# Minibinder design against a putative bacteriophage protein from Buttiauxella gaviniae

Target sequence: MKFTMRKKRDWKAWFEVGVFKRVVVLRNHEINRWQIMGLCATGAPVFIEAARGKCQIRAWTDFNQLALFLEAIGVQRYEVHNKATVSA

Starting binder sequence: HESEEEIEAAIEIVKEILRALIMLLEALSILIEFAKSSGSGISEEEIETLKRMYRAAATLFEAFMELLVQLIAALDDDDDDDDEEEERRRRRRQ

Structure prediction before any mutation:
Amino acid sequence: MKFTMRKKRDWKAWFEVGVFKRVVVLRNHEINRWQIMGLCATGAPVFIEAARGKCQIRAWTDFNQLALFLEAIGVQRYEVHNKATVSA
Amino acid sequence: HESEEEIEAAIEIVKEILRALIMLLEALSILIEFAKSSGSGISEEEIETLKRMYRAAATLFEAFMELLVQLIAALDDDDDDDDEEEERRRRRRQ
Repeated sequence: MKFTMRKKRDWKAWFEVGVFKRVVVLRNHEINRWQIMGLCATGAPVFIEAARGKCQIRAWTDFNQLALFLEAIGVQRYEVHNKATVSA
Repeated sequence: HESEEEIEAAIEIVKEILRALIMLLEALSILIEFAKSSGSGISEEEIETLKRMYRAAATLFEAFMELLVQLIAALDDDDDDDDEEEERRRRRRQ
């Protein structure tokens, strides 16, 4: 519903200070890609903004690269939600 | 002008402040919920004091979070572009 997005450096800083209670990897079936979001206690999700896109949520086609990305920024635990009901 | 090292040091200090504020907000939230439960013995006046403390801490949290964003923006943001581009190059080489 409502959401925000932050560039990688900002998102990482928010994660490191403990703003996010959960990190969720969501399958976006409209684009057949994965997106990362941080969930705060009171609930508006925060996505990672793509560096090259015009206010675009960063998305990955390769889950292994997404996993390496999360490992590199220090995220050790996250959930994966497959909500796609329409095949790409 | 001002060194990136000074800005980075300020960022780390602000992060420590924010971590403390997050812990305070969580502790206050727990205390308020306990105080509202039946049988706590905590008066409505005391609950309102806890709520005022929470709101003050939340205001400080928002101010320092905004400061953190401004400090990060004072650094060069091109690192995110390079990281994303390097990821694409690695994928295509594979």

All structures and binding outcomes here were predicted by computer rather than measured.

## Helix 1 and the acidic stretch

Trial 1 made the changes I22V, D80N and E87S in the starting binder, which served as the current lead. I22 in helix 1 had rested against target V17, G18 and V19. D80, in a loop, had hydrogen-bonded to the backbone of target K8 and R9, and E87 in helix 3 had formed a salt bridge with target R58. With these changes, predicted binding held steady, and they were not kept. V22 retained G18 and V19, while N80 and S87 made no lasting contact. The binder moved, losing its D83 salt bridge to target K8 but gaining a hydrogen bond from Y54 to target T42, which may have offset the losses.

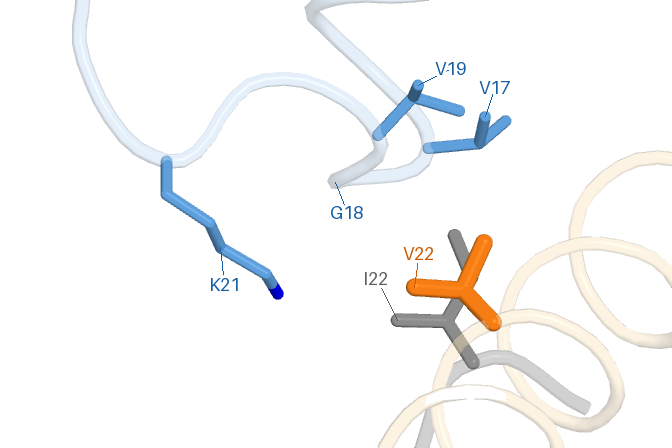
I22V beside target V17, G18, V19 and K21, with the old side chain in gray, the new one in orange and target residues in blue. In every panel, a dashed line is a polar contact in that particular model; a bond that most other predictions lack is treated as absent in the text.

Trial 2 combined K15L, D80Y and R91N. Binder K15 had paired with target E16 and leaned on V17, D80 had held the target backbone at K8 and R9, and R91 had grazed target T61. Our calculations indicated that the set disfavored complex formation. The variant could not be placed reliably on the target. Losing charged anchors at both ends of the interface was a possible cause.

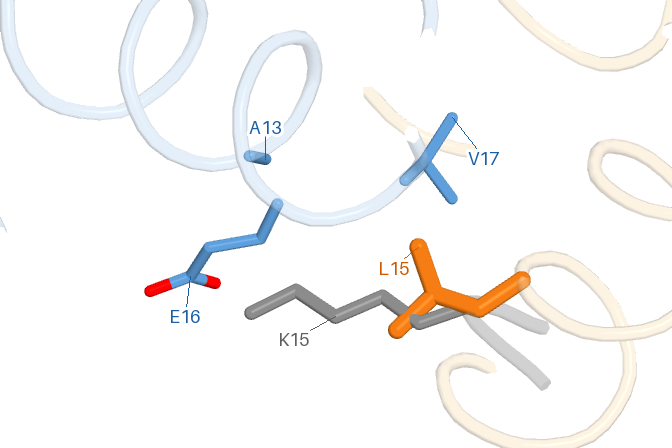
K15L with target A13, E16 and V17.

Trial 3 introduced E26N, D77E and E87K. Binder E26 and E87 had formed salt bridges with target K21 and R58, respectively, and D77 had brushed target R9. In terms of predicted binding, this was a step backward from the current lead. No clear binding mode emerged. Removing an acid near K21 and putting a positive charge near R58 may have spoiled the charge match.

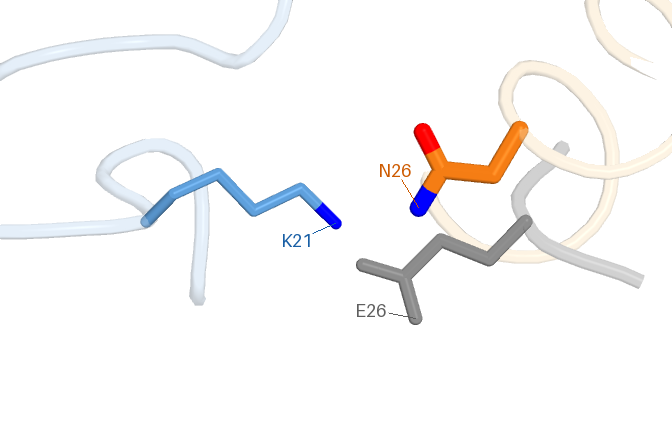
E26N with target K21.

Trial 4 changed only E62N, at a helix 2 position with no stable target contact. With this change, modelled binding stayed about the same. N62 made no contact either, so the charge there seemed to matter little. The current lead was retained.

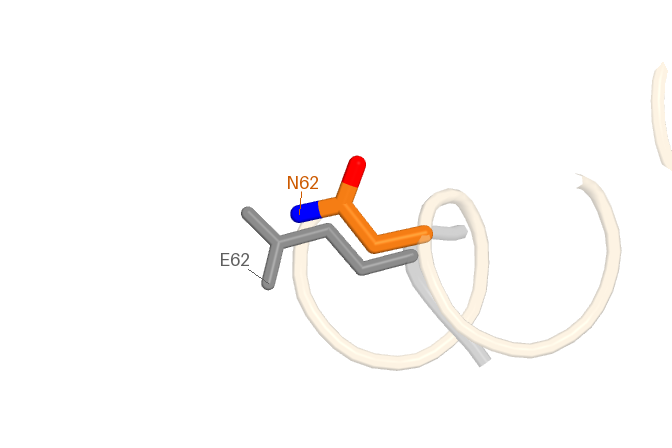
E62N, with the old binder overlaid on the new pose and no target residue near enough to draw.

Trial 5 tested R19F in helix 1. The arginine had hydrogen-bonded to the backbone of target E16 and lain against V17. The calculations indicated that the change disfavored the complex. They gave no dependable placement. Phenylalanine has no polar group for hydrogen bonding, which may have mattered, but there were no contacts to confirm this.

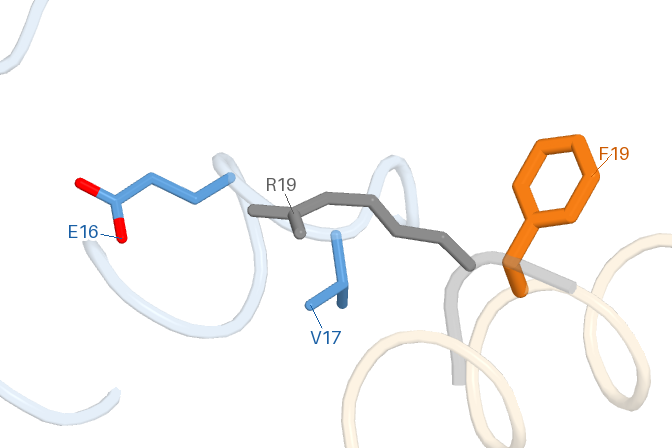
R19F with target E16 and V17.

Trial 6 brought together M65F, E84D and E87A. M65 in helix 2 had nestled against target W14, E84 had hydrogen-bonded to the backbone of target A51 and touched R58, and E87 had paired with R58. For predicted binding, the variant fell behind the current lead. Its position on the target was uncertain. A rigid ring might have fitted poorly against W14, or the shortened and removed acids might have loosened helix 3.

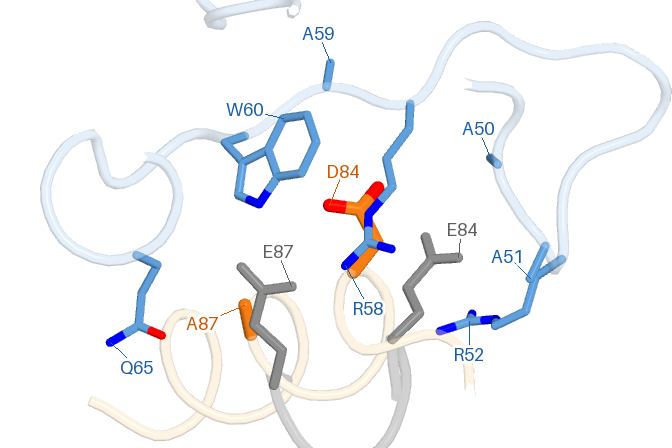
E84D and E87A, overlaid on the earlier design's pose, with target residues including A51, R52 and R58.

Trial 7 made L18W, V69F and R88H. Binder L18 had contacted target V17, V69 had skimmed target D10 and W14, and R88 had sat near the like charge of target R52. With these changes, computed binding weakened. No reliable complex was obtained. The added aromatic bulk may have crowded the target's helix, masking any relief of the repulsion with R52.

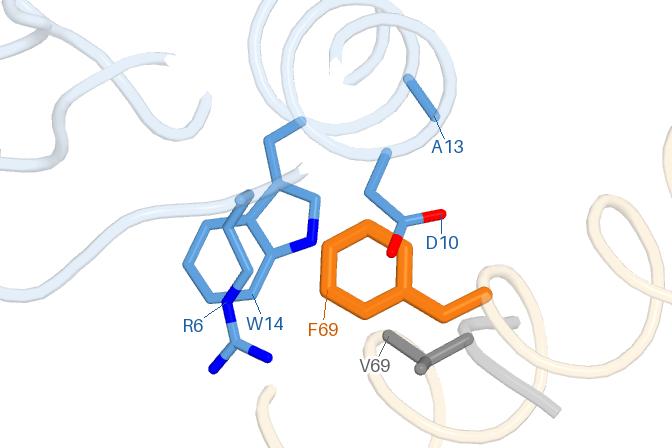
V69F, overlaid on the earlier design's pose, with target R6, D10, A13 and W14.

## The margins of the interface and the helical faces

Trial 8 tested E85Q, at a helix 3 residue that had formed a salt bridge with target R52. Our calculations indicated that the change was neutral toward complex formation, and it was not adopted. Q85 only brushed R52, while binder E87 picked up a contact with target W60. The salt bridge appeared dispensable in this pose, as exposed ion pairs often are.

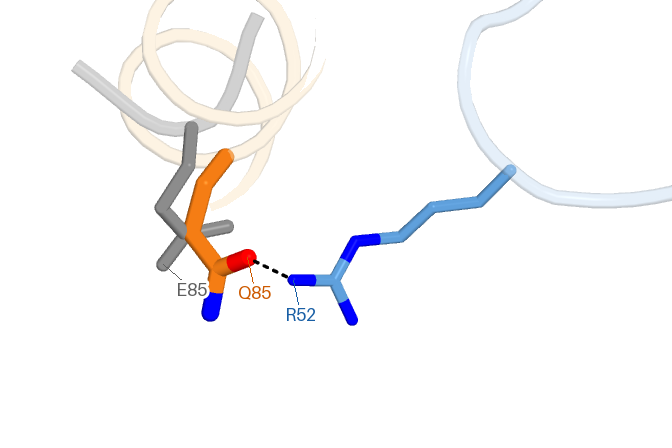
E85Q with target R52.

Trial 9 made L68M in helix 2, where the leucine had lightly touched target A13. In terms of predicted binding, it was neither a gain nor a loss, so leucine stayed. M68 sat more fully against A13, but alanine offers little surface to bury, which could explain the lack of benefit.

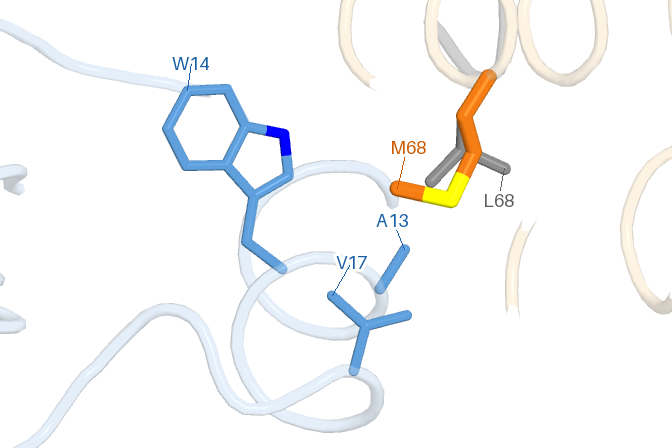
L68M with target A13, W14 and V17.

Trial 10 combined I22K, D77E and D81E. Binder I22 had covered target V17, G18 and V19, while loop residues D77 and D81 had grazed target R9 and A51, respectively. With this set, binding was predicted to weaken. The variant found no well-defined position. A lysine on a nonpolar patch, close to target K21, was a plausible liability, although it was not tested alone.

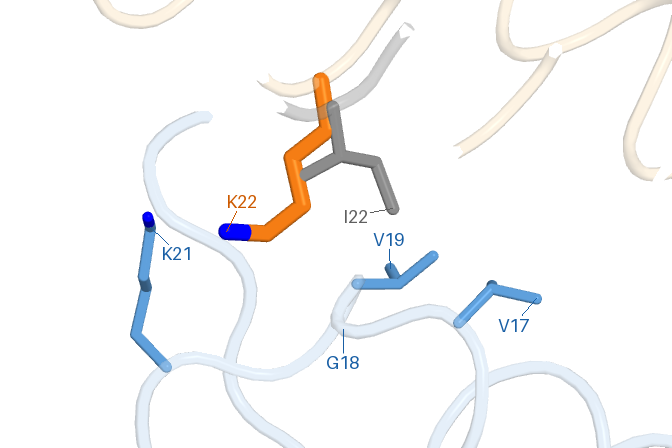
I22K with target V17, G18, V19 and K21.

Trial 11 introduced K15N, V69I and R88W. Binder K15 had paired with target E16 and touched V17, V69 had just reached target D10 and W14, and R88 had been close to target R52. The calculations suggested that these changes disfavored the complex. Its geometry was unresolved. As in trial 2, K15 had been replaced, and as in trial 7, position 69 had grown and R88 had been replaced, so the cause could not be singled out.

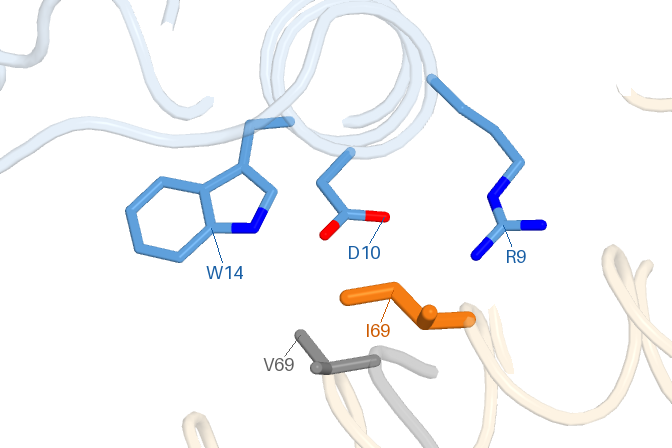
V69I with target R9, D10 and W14.

Trial 12 tested L75E, at a helix 2 position that had no lasting contact with the target. Predicted binding was level with the current lead, which was kept. E75 also stayed clear of the target, probably explaining the tolerance, and binder E84 lost its contact with target R58 at no evident cost.

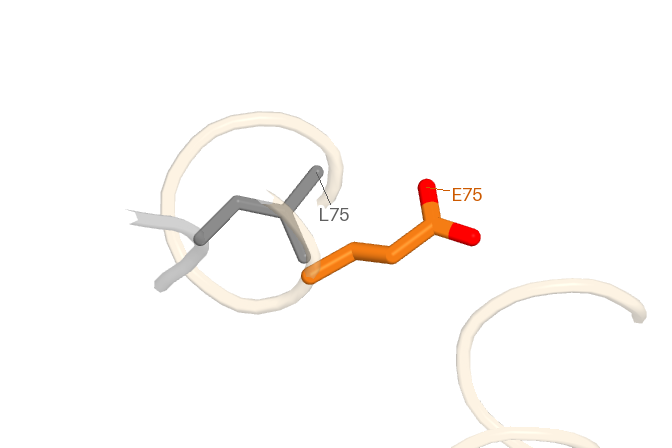
L75E, with the old binder overlaid on the new pose and no target residue within drawing range.

Trial 13 reversed a charge in helix 3 with R91E. The arginine had only skimmed target T61. With this change, computed binding held steady, and it was not carried forward. E91 had no stable partner, suggesting that the position was too peripheral for its charge to count.

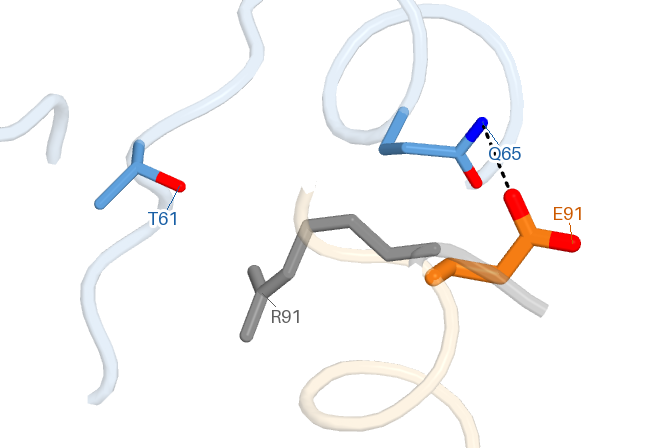
R91E with target T61 and Q65.

Trial 14 made I22F, D79W and R88Q. Binder I22 had lain over target V17, G18 and V19, D79 had made no regular contact, and R88 had neighbored target R52. Our calculations indicated that the combination disfavored complex formation. No trustworthy arrangement was found. Phenylalanine may have been too large for a site that accepted isoleucine and valine, though the other changes could also have been responsible.

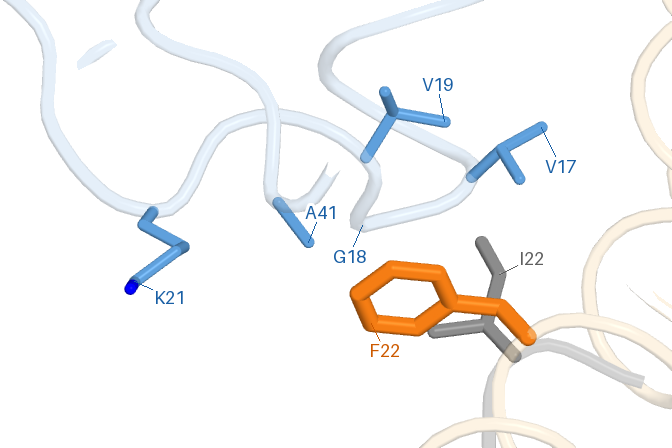
I22F with target V17, G18, V19, K21 and A41.

## Around target V17, V19 and T42

Trial 15 tested R19Y, replacing the binder arginine that had hydrogen-bonded to the backbone of target E16 and touched V17. In terms of predicted binding, this was a large improvement, and the variant became the current lead. Y19 itself had no steady contact, but the binder settled into a different position. Binder F61 gained target T42, and M65 gained target V19 and a backbone hydrogen bond to W14. Meanwhile, binder K15 lost its salt bridge to target E16, and I22 left target V17 and G18. The benefit may have come from closer seating of helix 2. The contacts did not explain why tyrosine brought this about when phenylalanine, which lacks only the hydroxyl, had fared poorly.

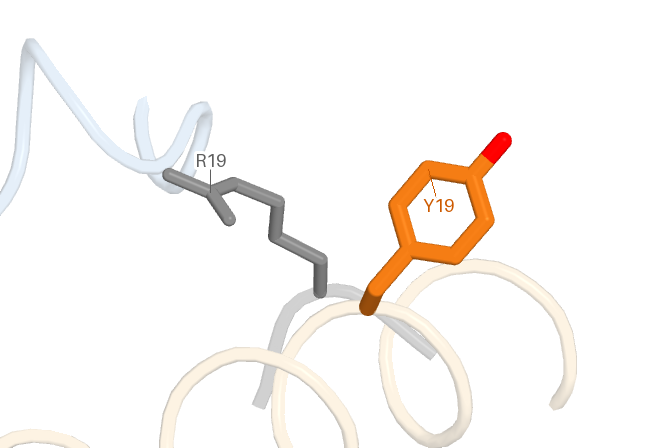
R19Y, with the old binder overlaid on the new pose and no target residue close enough to show.

Trial 16 added F61L, M65L and E87L to the Y19 design. Binder F61 had covered target V19, C40 and T42. M65 had touched target W14, V19 and C40, with a backbone hydrogen bond to W14, and E87 had grazed target R52. With these changes, predicted binding weakened sharply. L61 only brushed T42, L65 kept W14 and V19 but lost C40 and the hydrogen bond, and L87 had no lasting contact. The binder shifted, and its D83 lost a salt bridge to target R58. The leucines probably fitted the central patch less well, though no change was isolated.

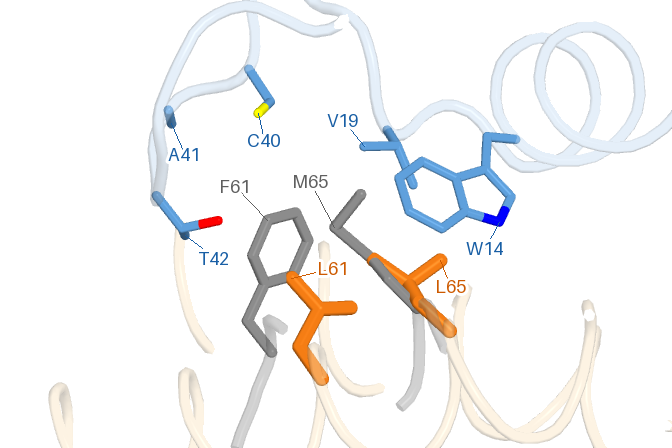
M65L and F61L with target W14, V19, C40, A41 and T42.

Trial 17 combined F61Q, E62N and E85D. Binder F61 had lain against target V19, C40 and T42, while E62 and E85 had no stable partners in the current lead. Our calculations indicated that the set favored complex formation, and all three changes were carried forward. Q61 hydrogen-bonded to T42, N62 lightly touched T42, and D85 formed a salt bridge with target R52. Binder I22 regained target G18, although M65 lost C40 and D83 lost R58. An amide can satisfy a threonine in a way that phenylalanine and leucine cannot, so the new polar pairings may have outweighed the lost packing. The credit belonged to the set as a whole.

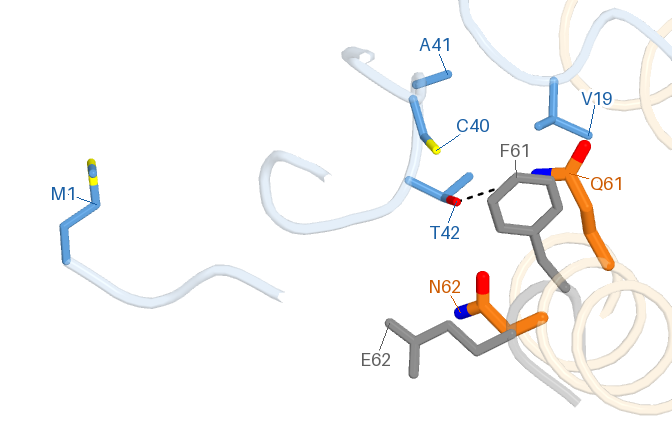
F61Q and E62N with target M1, V19, C40, A41 and T42.

Trial 18 made Y54F in helix 2, where the tyrosine had rested on target T42. For predicted binding, this was an improvement over the current lead, and it was kept. F54 contacted both A41 and T42, binder L25 reached target A41, and Q61 came against target V19. Removing the hydroxyl probably let the ring sit closer to the small, nonpolar A41 and drew its neighbors in.

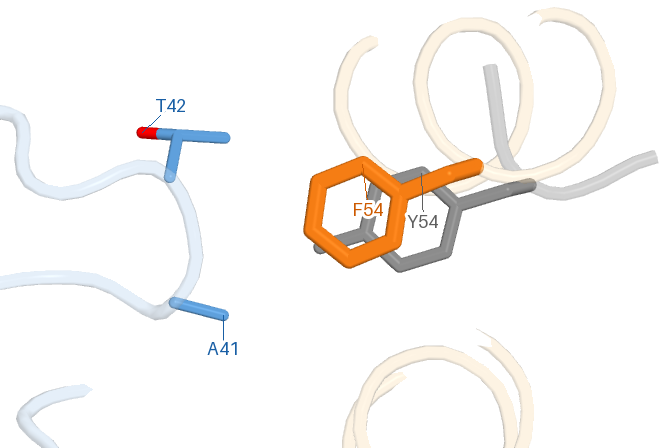
Y54F with target A41 and T42.

Trial 19 introduced Y19R, D83T and R91K. In the current lead, binder Y19 had come to rest on target V17, D83 had paired with target K8, and R91 had no regular contact. With these changes, modelled binding weakened, and they were dropped. R19 still touched V17, as binder L18 now did, but T83 and K91 had no partners. Binder L25 and F54 lost target A41, and Q61 lost target V19. The result agreed with the earlier preference for tyrosine over arginine, although losing the K8 salt bridge may also have contributed.

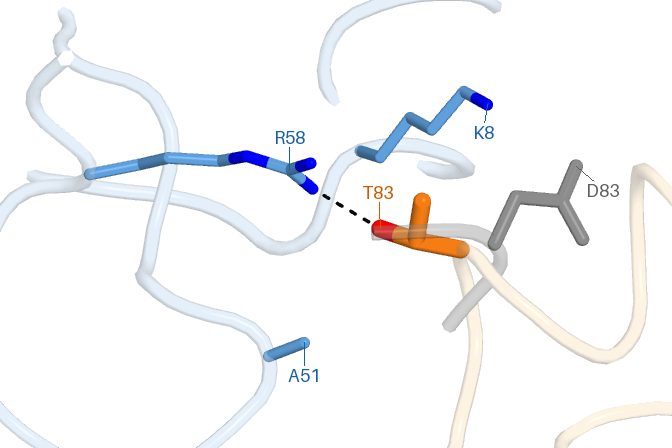
D83T with target K8, A51 and R58.

## What the target wants from a binder

The best design came from trial 18. It carried R19Y, Y54F, F61Q, E62N and E85D, and was predicted to bind far better than the starting binder, with a confidently modelled interface.

Final binder sequence: HESEEEIEAAIEIVKEILYALIMLLEALSILIEFAKSSGSGISEEEIETLKRMFRAAATLQNAFMELLVQLIAALDDDDDDDDEDEERRRRRRQ

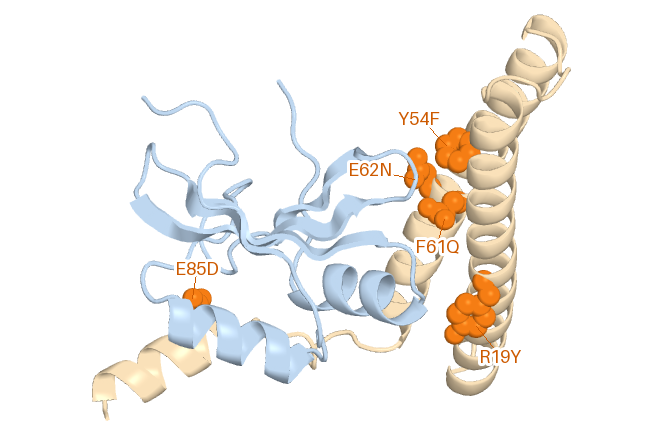
The whole final complex, with the target in pale blue, the binder in pale orange and side chains that differ from the start as orange spheres.

The predictions favored a largely nonpolar center. In helix 1, binder K15 and Y19 lay against target V17, I22 against G18 and V19, and L25 against A41. In helix 2, binder F54 covered target A41 and T42, Q61 met V19, flexible M65 lay on W14 and V19, V69 touched D10 and W14, and I72 met R9. The clearest preferences, each from a single change, were tyrosine at binder position 19 and phenylalanine at 54. Glutamine at 61 was favored as part of a set.

Around that center, the predictions favored acids facing the target's basic residues: binder E66 with target R6, D83 with K8, E84 with R58 and D85 with R52. Binder D76 and E84 added backbone hydrogen bonds to target R9 and A51. Not every salt bridge appeared essential, and binder positions 62, 68, 75 and 91 tolerated the single changes tried in the starting design.

The predictions argued against phenylalanine at binder position 19. On weaker evidence from combined changes, they also argued against replacing K15 or M65, putting lysine or phenylalanine at 22, leucine at 61 or larger residues at 18 and 69, and placing a positive charge opposite target R58.